Client: The site on this DUF4326 domain-containing protein from Mycobacterium avium complex mixes positively charged arginines with hydrophobic side chains, across loops and a helical stretch. How does a nanobody satisfy both?

The target sequence is MPERIQRRRVKGFVMPVEAIYVGRPTIFGNPWKVKHGFEVDGPGLYFLGDGYHDADDIDTAHQFAADLYREWLEQGSNSRALACRRIDETAVDRDALDRRRRRILGQLPSLRGRDLACWCPPGLACHGDVLLELANQEVSIGGL

The starting nanobody, numbered sequentially rather than by an antibody scheme, is EVQLVESGGGLVQAGGSLRLSCVASGITDSSSQMAWYRQPPGNERDWVATILPGLPMYADSVKGRFTVSRDNAKNTLYLQMNSLEPEDTATYYCWDAKYDIWGQGTLVTVSS

Computed backbone of the complex, before any changes:
């Protein structure tokens, strides 16, 4: 079964040949990232109001970043982070994000059945988990 | 030690073509995921093209004009750039996902 694996920066670590790295700087990277102090940063968060970018703990911060990623892939500019039209008054380019989203979705068949690598520790939610789920959901148990 | 070395950059007139090469040395296995990025003067590094298992991917600004390919026997990634525009002016970098390494870059200048 395909898994999310942690890429590690230690002597001797080499990514498995069949794994696909989905962190930054690839287009698969999550626009919403967890920062020091459990802060989540990324496009449109300022307009969601207080408390949406400061989590109580690391698990909540990572889950929030992963949820925003899923919503973005599923809903595009209608996702909660991007729906506010005042974003157009900032440096955030919603059209570029939507083009990137479409490229990611178009590449889901290439990710199917492959382990996906990112830097996130095991046990923390990650955009890699979202990609893993989306890439493999088109395979029905009955249709194999 | 694994290293990437880009070459093939230079000065070209708009409408022209260049082929960039990225030679990987110290590799014992072929990488399945490699990419080209570019950094225009005074700007951030932007994604250009990726080769991975399955179909290659291209940024919208280069689709139809650029083609990424690989010669595994030579450990070389290529970027064929056609119909070049002044907006393609940048330093082009090769990136290997398996080893998480970058080349030093090769400068492409497209004059009008």
């Amino acid at each position: 079964m395909p898994e999310r694996i942690q890429r590690r920066r230690v002597k001797g670590f080499v990514m498995p040949v069949e794994a696909i790295y989905v962190g930054r700087p690839t287009i698969f990277g999550n626009p919403w990232k967890v920062k020091h102090g459990f802060e989540v940063d990324g496009p449109g968060l300022y307009f969601l109001g207080d408390g949406y970018h400061d989590a109580d703990d690391i698990d909540t911060a990572h889950q929030f970043a992963a949820d925003l990623y899923r919503e973005w892939l599923e809903q595009g500019s209608n996702s909660r982070a991007l729906a506010c039209r005042r974003i157009d008054e900032t440096a955030v380019d919603r059209d570029a994000l939507d083009r990137r989203r479409r490229r990611i979705l178009g590449q889901l068949p290439s990710l199917r059945g492959r382990d996906l690598a990112c830097w996130c520790p095991p046990g923390l939610a990650c955009h890699g988990d979202v990609l893993l789920e989306l890439a493999n959901q088109e395979v029905s148990i009955g249709g194999l | 030690e694994v290293q990437l070395v880009e070459s093939g950059g230079g000065l070209v007139q708009a409408g022209g073509s260049l082929r960039l090469s990225c030679v990987a040395s110290g590799i014992t296995d072929s990488s399945s995921q490699m990419a080209w990025y570019r950094q225009p003067p005074g700007n951030e590094r932007d994604w250009v093209a990726t080769i991975l298992p399955g179909l290659p991917m291209y940024a919208d600004s280069v689709k139809g004009r650029f083609t990424v390919s690989r010669d595994n026997a030579k450990n070389t990634l290529y970027l064929q750039m056609n119909s070049l525009e002044p907006e393609d002016t940048a330093t082009y970098y090769c990136w290997d996902a398996k080893y998480d390494i970058w080349g030093q870059g090769t400068l492409v200048t497209v004059s009008s």

Consultant: Every structure and binding effect here is computed, not measured. Each mutant is compared with the parent sequence, meaning the best design so far.

Client: What is your verdict on Leu52Gly: a help, a hindrance, or neither?

Consultant: A large predicted hindrance. Leu52, in the binder's CDR2 loop, only grazes the target's Ile20, Gln107 and Ser110, yet glycine leaves no reliable binding pose. Removing the side chain may open a gap or loosen the loop.

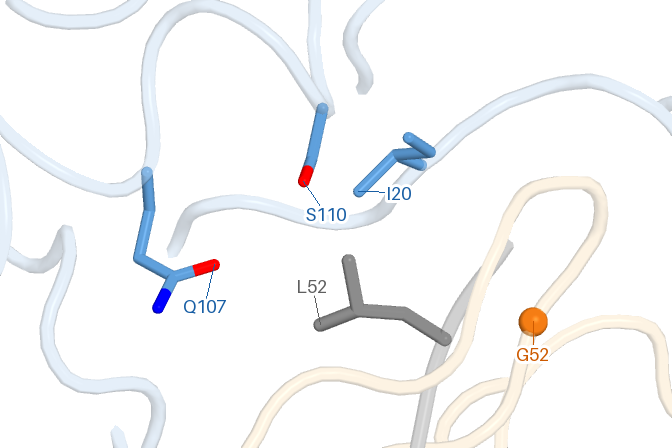
Leu52Gly near Ile20, Gln107 and Ser110, with the old side chain gray, the new one orange and target residues blue. The close-ups each come from a single predicted structure, whose polar contacts are dashed; a bond that most other predictions lack is treated as absent in the text.

Client: Does Ala97Leu give the target a stronger partner?

Consultant: No, a much weaker one is predicted. The backbone of Ala97, in CDR3, hydrogen-bonds to the target's Arg7. With leucine the complex becomes uncertain, perhaps because so close an approach leaves little room.

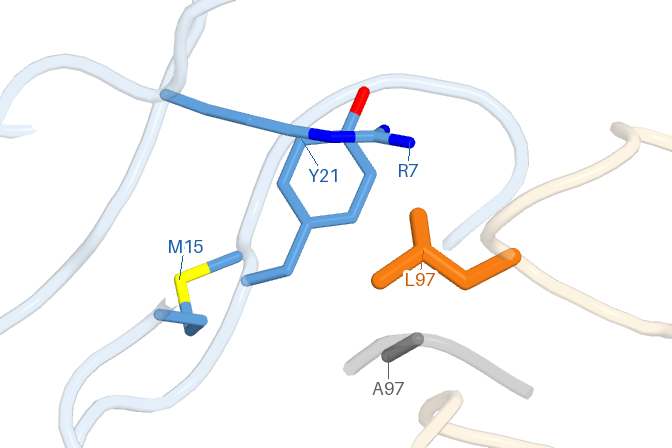
Ala97Leu with the target's Arg7, Met15 and Tyr21.

Client: What does Gly54Gln do to affinity?

Consultant: It leaves predicted affinity about the same. Glycine in CDR2 just brushes the target's Ser110, while glutamine packs against Pro109 and Ser110 and adds a backbone hydrogen bond to the latter. The binder's Leu52 and Lys98 also gain packing, but its Trp95 and Trp102 lose the target's Pro25, so the changes may cancel.

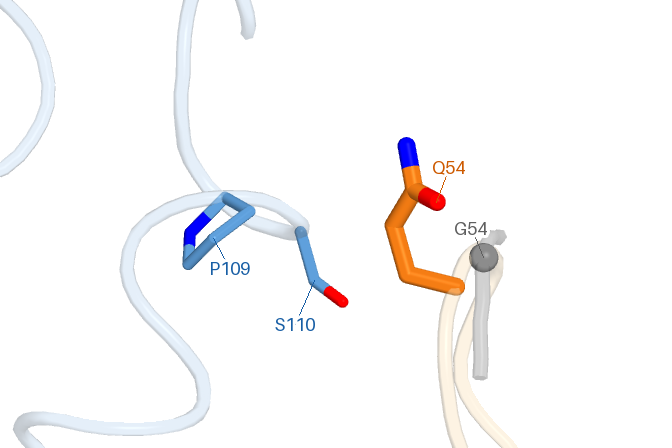
Gln54 from Gly54Gln beside the target's Pro109 and Ser110.

Client: Tell me whether Pro56Glu affects binding.

Consultant: It seems to: predicted binding improves, and this becomes the parent sequence. Proline in CDR2 lightly touches the target's Gln107, and glutamate makes no lasting contact, but the pose shifts. The binder's Asp46 gains a salt bridge to Arg103, and its Pro53 gains packing on Val17 and a backbone hydrogen bond to Arg114. The binder also loses a hydrogen bond to Val17 and some packing on Pro25 and Arg103. The benefit looks indirect, possibly from freeing the backbone.

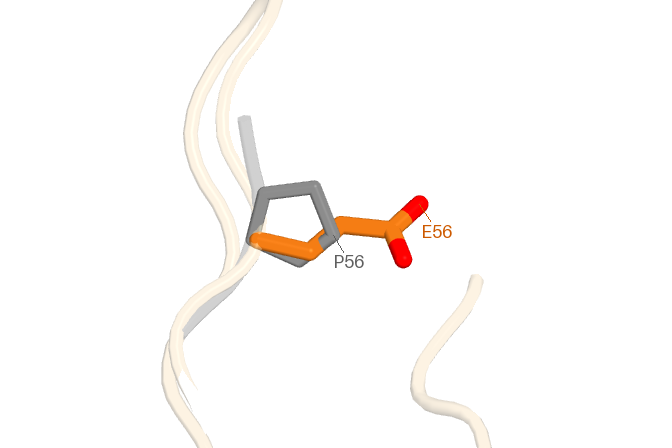
Pro56Glu, with the old binder laid onto the new pose.

Client: Does Ala97Pro improve binding?

Consultant: No, predicted binding is far worse, with no dependable pose. Alanine's backbone bonds to the target's Arg7, and proline both restricts the backbone and removes its amide hydrogen. Like leucine, it may not fit this close approach.

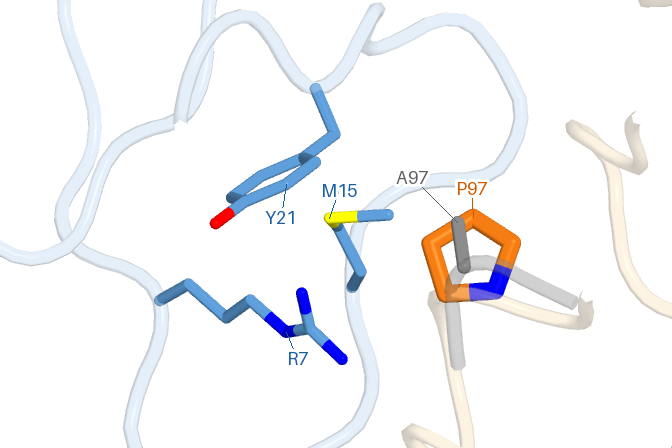
Ala97Pro with the target's Arg7, Met15 and Tyr21.

Client: Can Leu55His out-bind the parent sequence?

Consultant: No, it is predicted to fall far short. Leu55 in CDR2 rests against the target's Ser110 and Arg114, whereas the histidine mutant cannot be placed with confidence. A flat, polar ring probably substitutes poorly for a branched hydrocarbon.

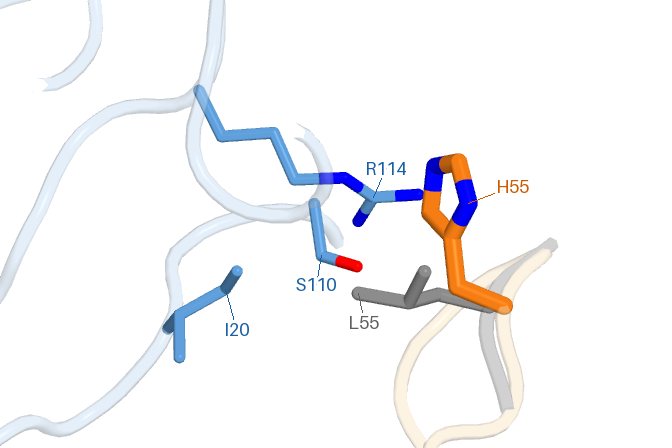
Leu55His laid onto the parent's pose, near the target's Ile20, Ser110 and Arg114.

Client: Is Asp100Glu a help, a hindrance, or neither?

Consultant: A large predicted help, so it joins Glu56 in the parent sequence. Asp100 in CDR3, which bridges to the target's Arg9 in the starting design, only skims Arg9 and Pro25 in the shifted pose. Glutamate forms salt bridges with both Arg7 and Arg9 and packs against Arg7 and Trp119. The charge is unchanged, so the extra methylene's reach is the likely reason.

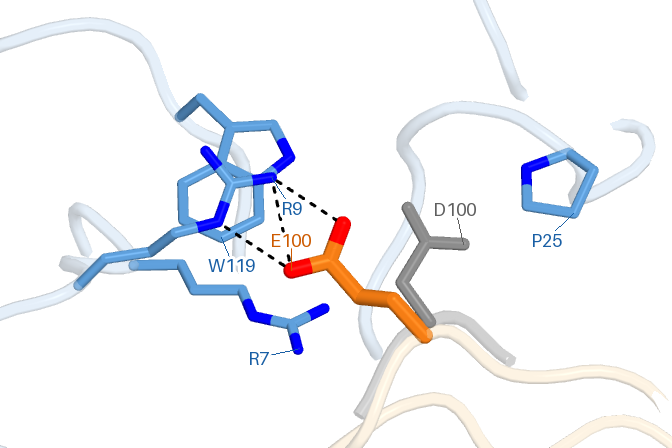
Asp100Glu among the target's Arg7, Arg9, Pro25 and Trp119.

Client: Does Met57His make a stronger partner?

Consultant: No, a far weaker one in the predictions, with no trustworthy pose. Met57 in CDR2 lies against the target's Phe28 and Ser110. A flexible, nonpolar chain can mould itself to an aromatic surface, which the stiffer, more polar histidine may not manage.

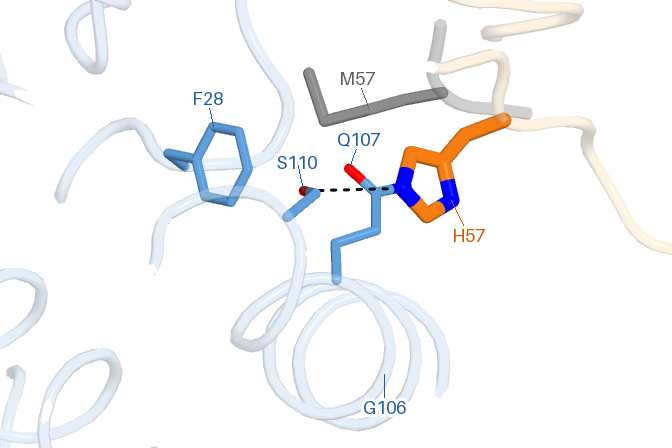
Met57His with the target's Phe28, Gly106, Gln107 and Ser110.

Client: How does Tyr58Arg change affinity?

Consultant: Predicted affinity hardly moves. This CDR2 position hydrogen-bonds to the target's Gln107 through its backbone, which arginine does just as tyrosine does.

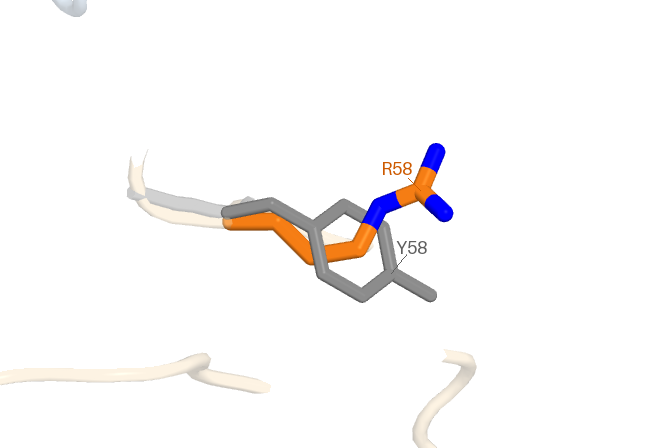
Tyr58Arg, with no target residue close enough to draw.

Client: Does Ala59Thr affect binding?

Consultant: It doesn't appear to in the predictions. Both residues at this CDR2 position make only glancing contact with the target's Arg103, and the added hydroxyl gains no bond to it.

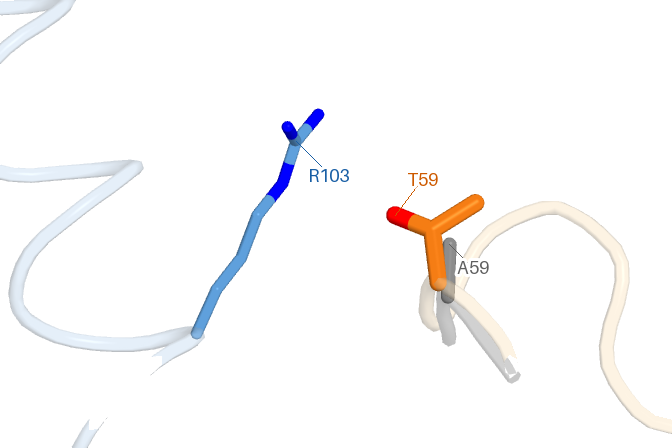
Ala59Thr beside the target's Arg103.

Client: Does Tyr58Trp improve binding?

Consultant: No, it is computed to be roughly neutral. The backbone bond to the target's Gln107 persists, and the larger ring adds no contact. As with arginine, the side chain seems to matter little.

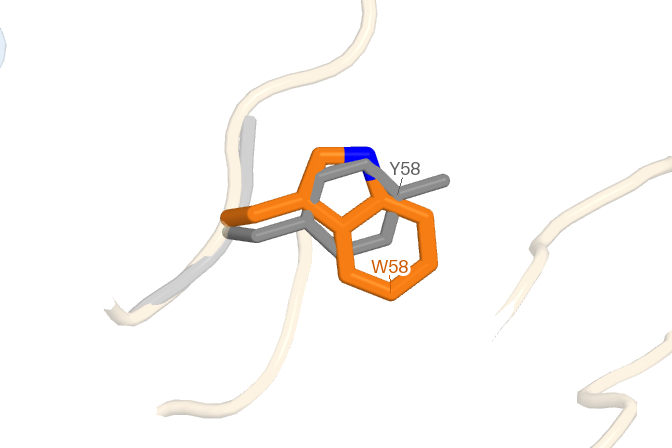
Tyr58Trp, with no target residue within drawing range.

Client: Can Tyr99Gln out-bind the parent sequence?

Consultant: No, they tie in the predictions. Although this CDR3 position neighbours the binder's Glu100, neither tyrosine nor glutamine stays in contact with the target.

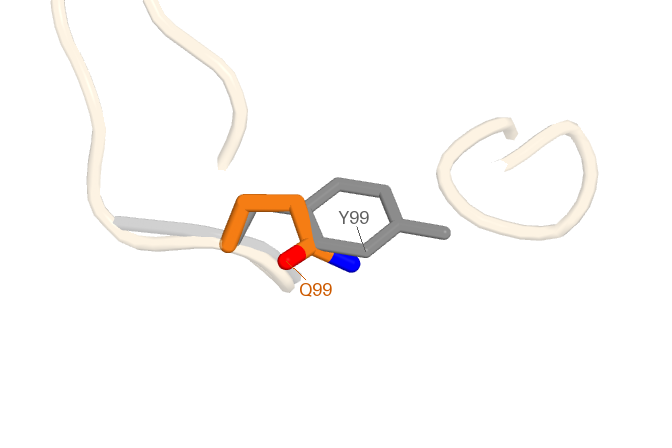
Tyr99Gln, with no target residue near enough to show.

Client: What is your verdict on Leu55Phe?

Consultant: A large predicted hindrance. In the current parent sequence, leucine nestles against the target's Ile20, Ser110 and Arg114. Phenylalanine keeps only Ser110, and the binder's Glu100 loses its packing and salt bridge with Arg7. Both side chains are hydrophobic, so shape probably matters too.

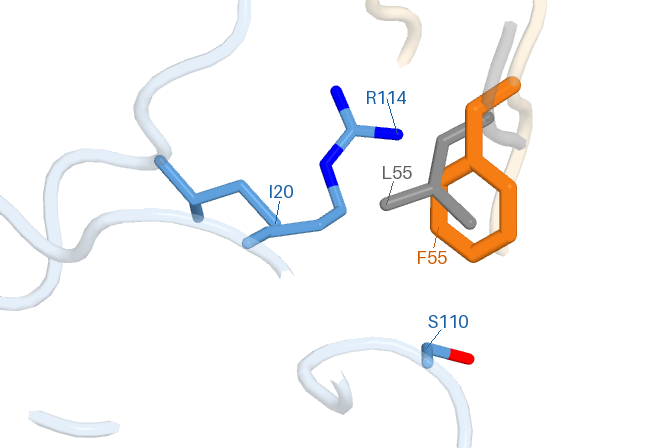
Leu55Phe with the target's Ile20, Ser110 and Arg114.

Client: Does Leu52Phe give the target a stronger partner?

Consultant: No, a weaker one is predicted. Leucine packs on the target's Ile20, and phenylalanine extends that to Glu18, Ala19 and Arg114. However, the binder's Leu55 loses Ile20 and its Ser32 loses packing on Val17. The ring may displace its neighbours; given the glycine result, an intermediate size seems to fit best.

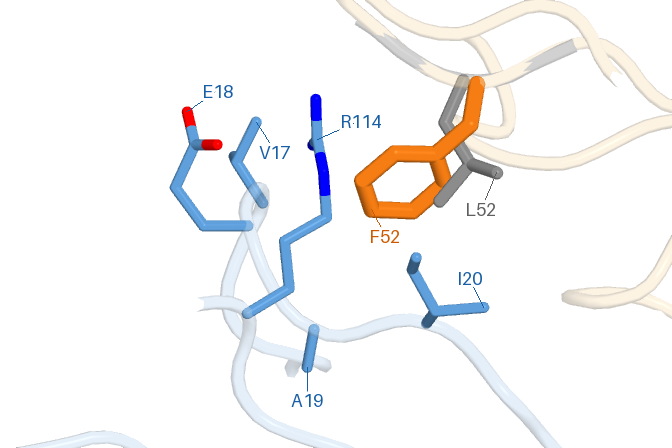
Leu52Phe with the target's Val17, Glu18, Ala19, Ile20 and Arg114.

Client: What does Leu55Tyr do to affinity?

Consultant: It sharply reduces predicted affinity. Leucine's fit against the target's Ile20, Ser110 and Arg114 gives way to an unresolved pose. As with histidine and phenylalanine, a ring appears to be the wrong shape.

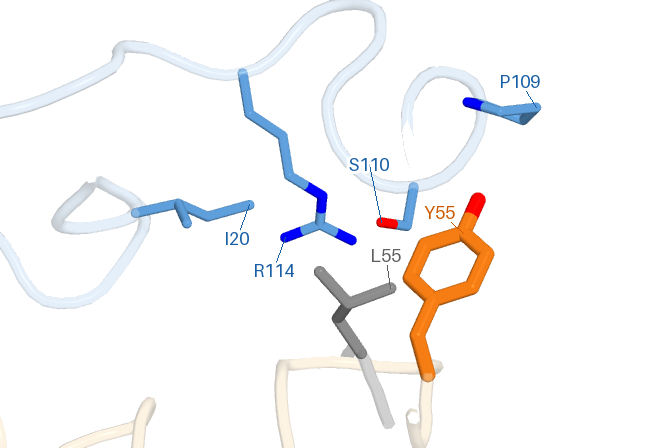
Leu55Tyr with the target's Ile20, Pro109, Ser110 and Arg114.

Client: Tell me whether Leu55Arg affects binding.

Consultant: It seems to: predicted binding weakens greatly. Arginine keeps the target's Ser110 and hydrogen-bonds to the Pro109 backbone, but gives up leucine's packing on Ile20 and Arg114. It also puts positive charge near Arg114, which probably repels it, and the binder's Tyr58 loses its bond to Gln107.

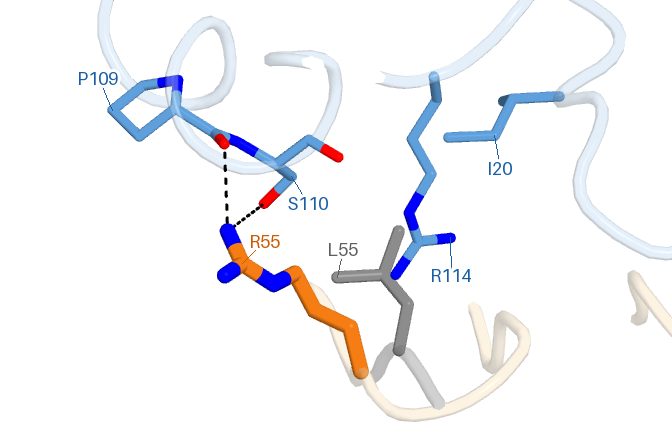
Leu55Arg with the target's Ile20, Pro109, Ser110 and Arg114.

Client: Which design comes out best overall?

Consultant: Pro56Glu/Asp100Glu, which has a confidently modelled interface and is predicted to bind far better than the starting nanobody.

Its sequence is EVQLVESGGGLVQAGGSLRLSCVASGITDSSSQMAWYRQPPGNERDWVATILPGLEMYADSVKGRFTVSRDNAKNTLYLQMNSLEPEDTATYYCWDAKYEIWGQGTLVTVSS

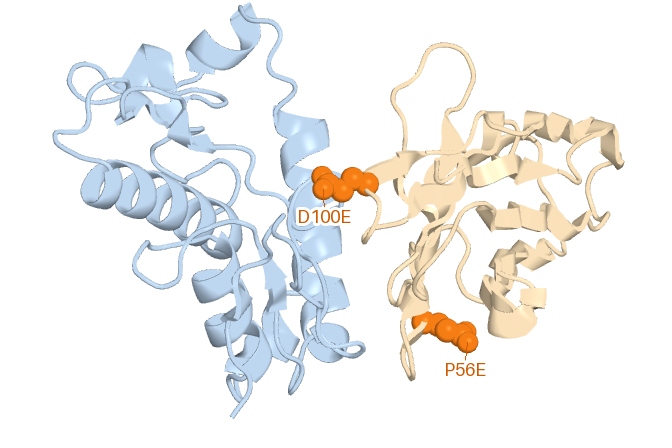
The final complex, with the target pale blue, the binder pale orange and the Pro56Glu/Asp100Glu side chains as orange spheres.

Client: So what does this target want from a binder?

Consultant: The predictions favor acidic side chains that reach its arginines: the binder's Glu100 for Arg7 and Arg9, and Asp46 for Arg103. They favor nonpolar, non-aromatic packing in CDR2, with Leu52 and Leu55 against the target's Ile20 and Met57 against Phe28. They also favor a small alanine at binder position 97, where the backbone meets Arg7, and glutamate over proline at 56, apparently for the pose it allows.

The binder's Trp47, Trp95 and Trp102 add packing, and its Ser32, Gln33 and Tyr37 hydrogen-bond to the target's backbone, though no mutant tests them. Binder positions 54, 58, 59 and 99 tolerate the replacements tried without gain.

The predictions argue against rings at 52, 55 and 57, glycine at 52, leucine or proline at 97, and positive charge at 55 beside the target's Arg114.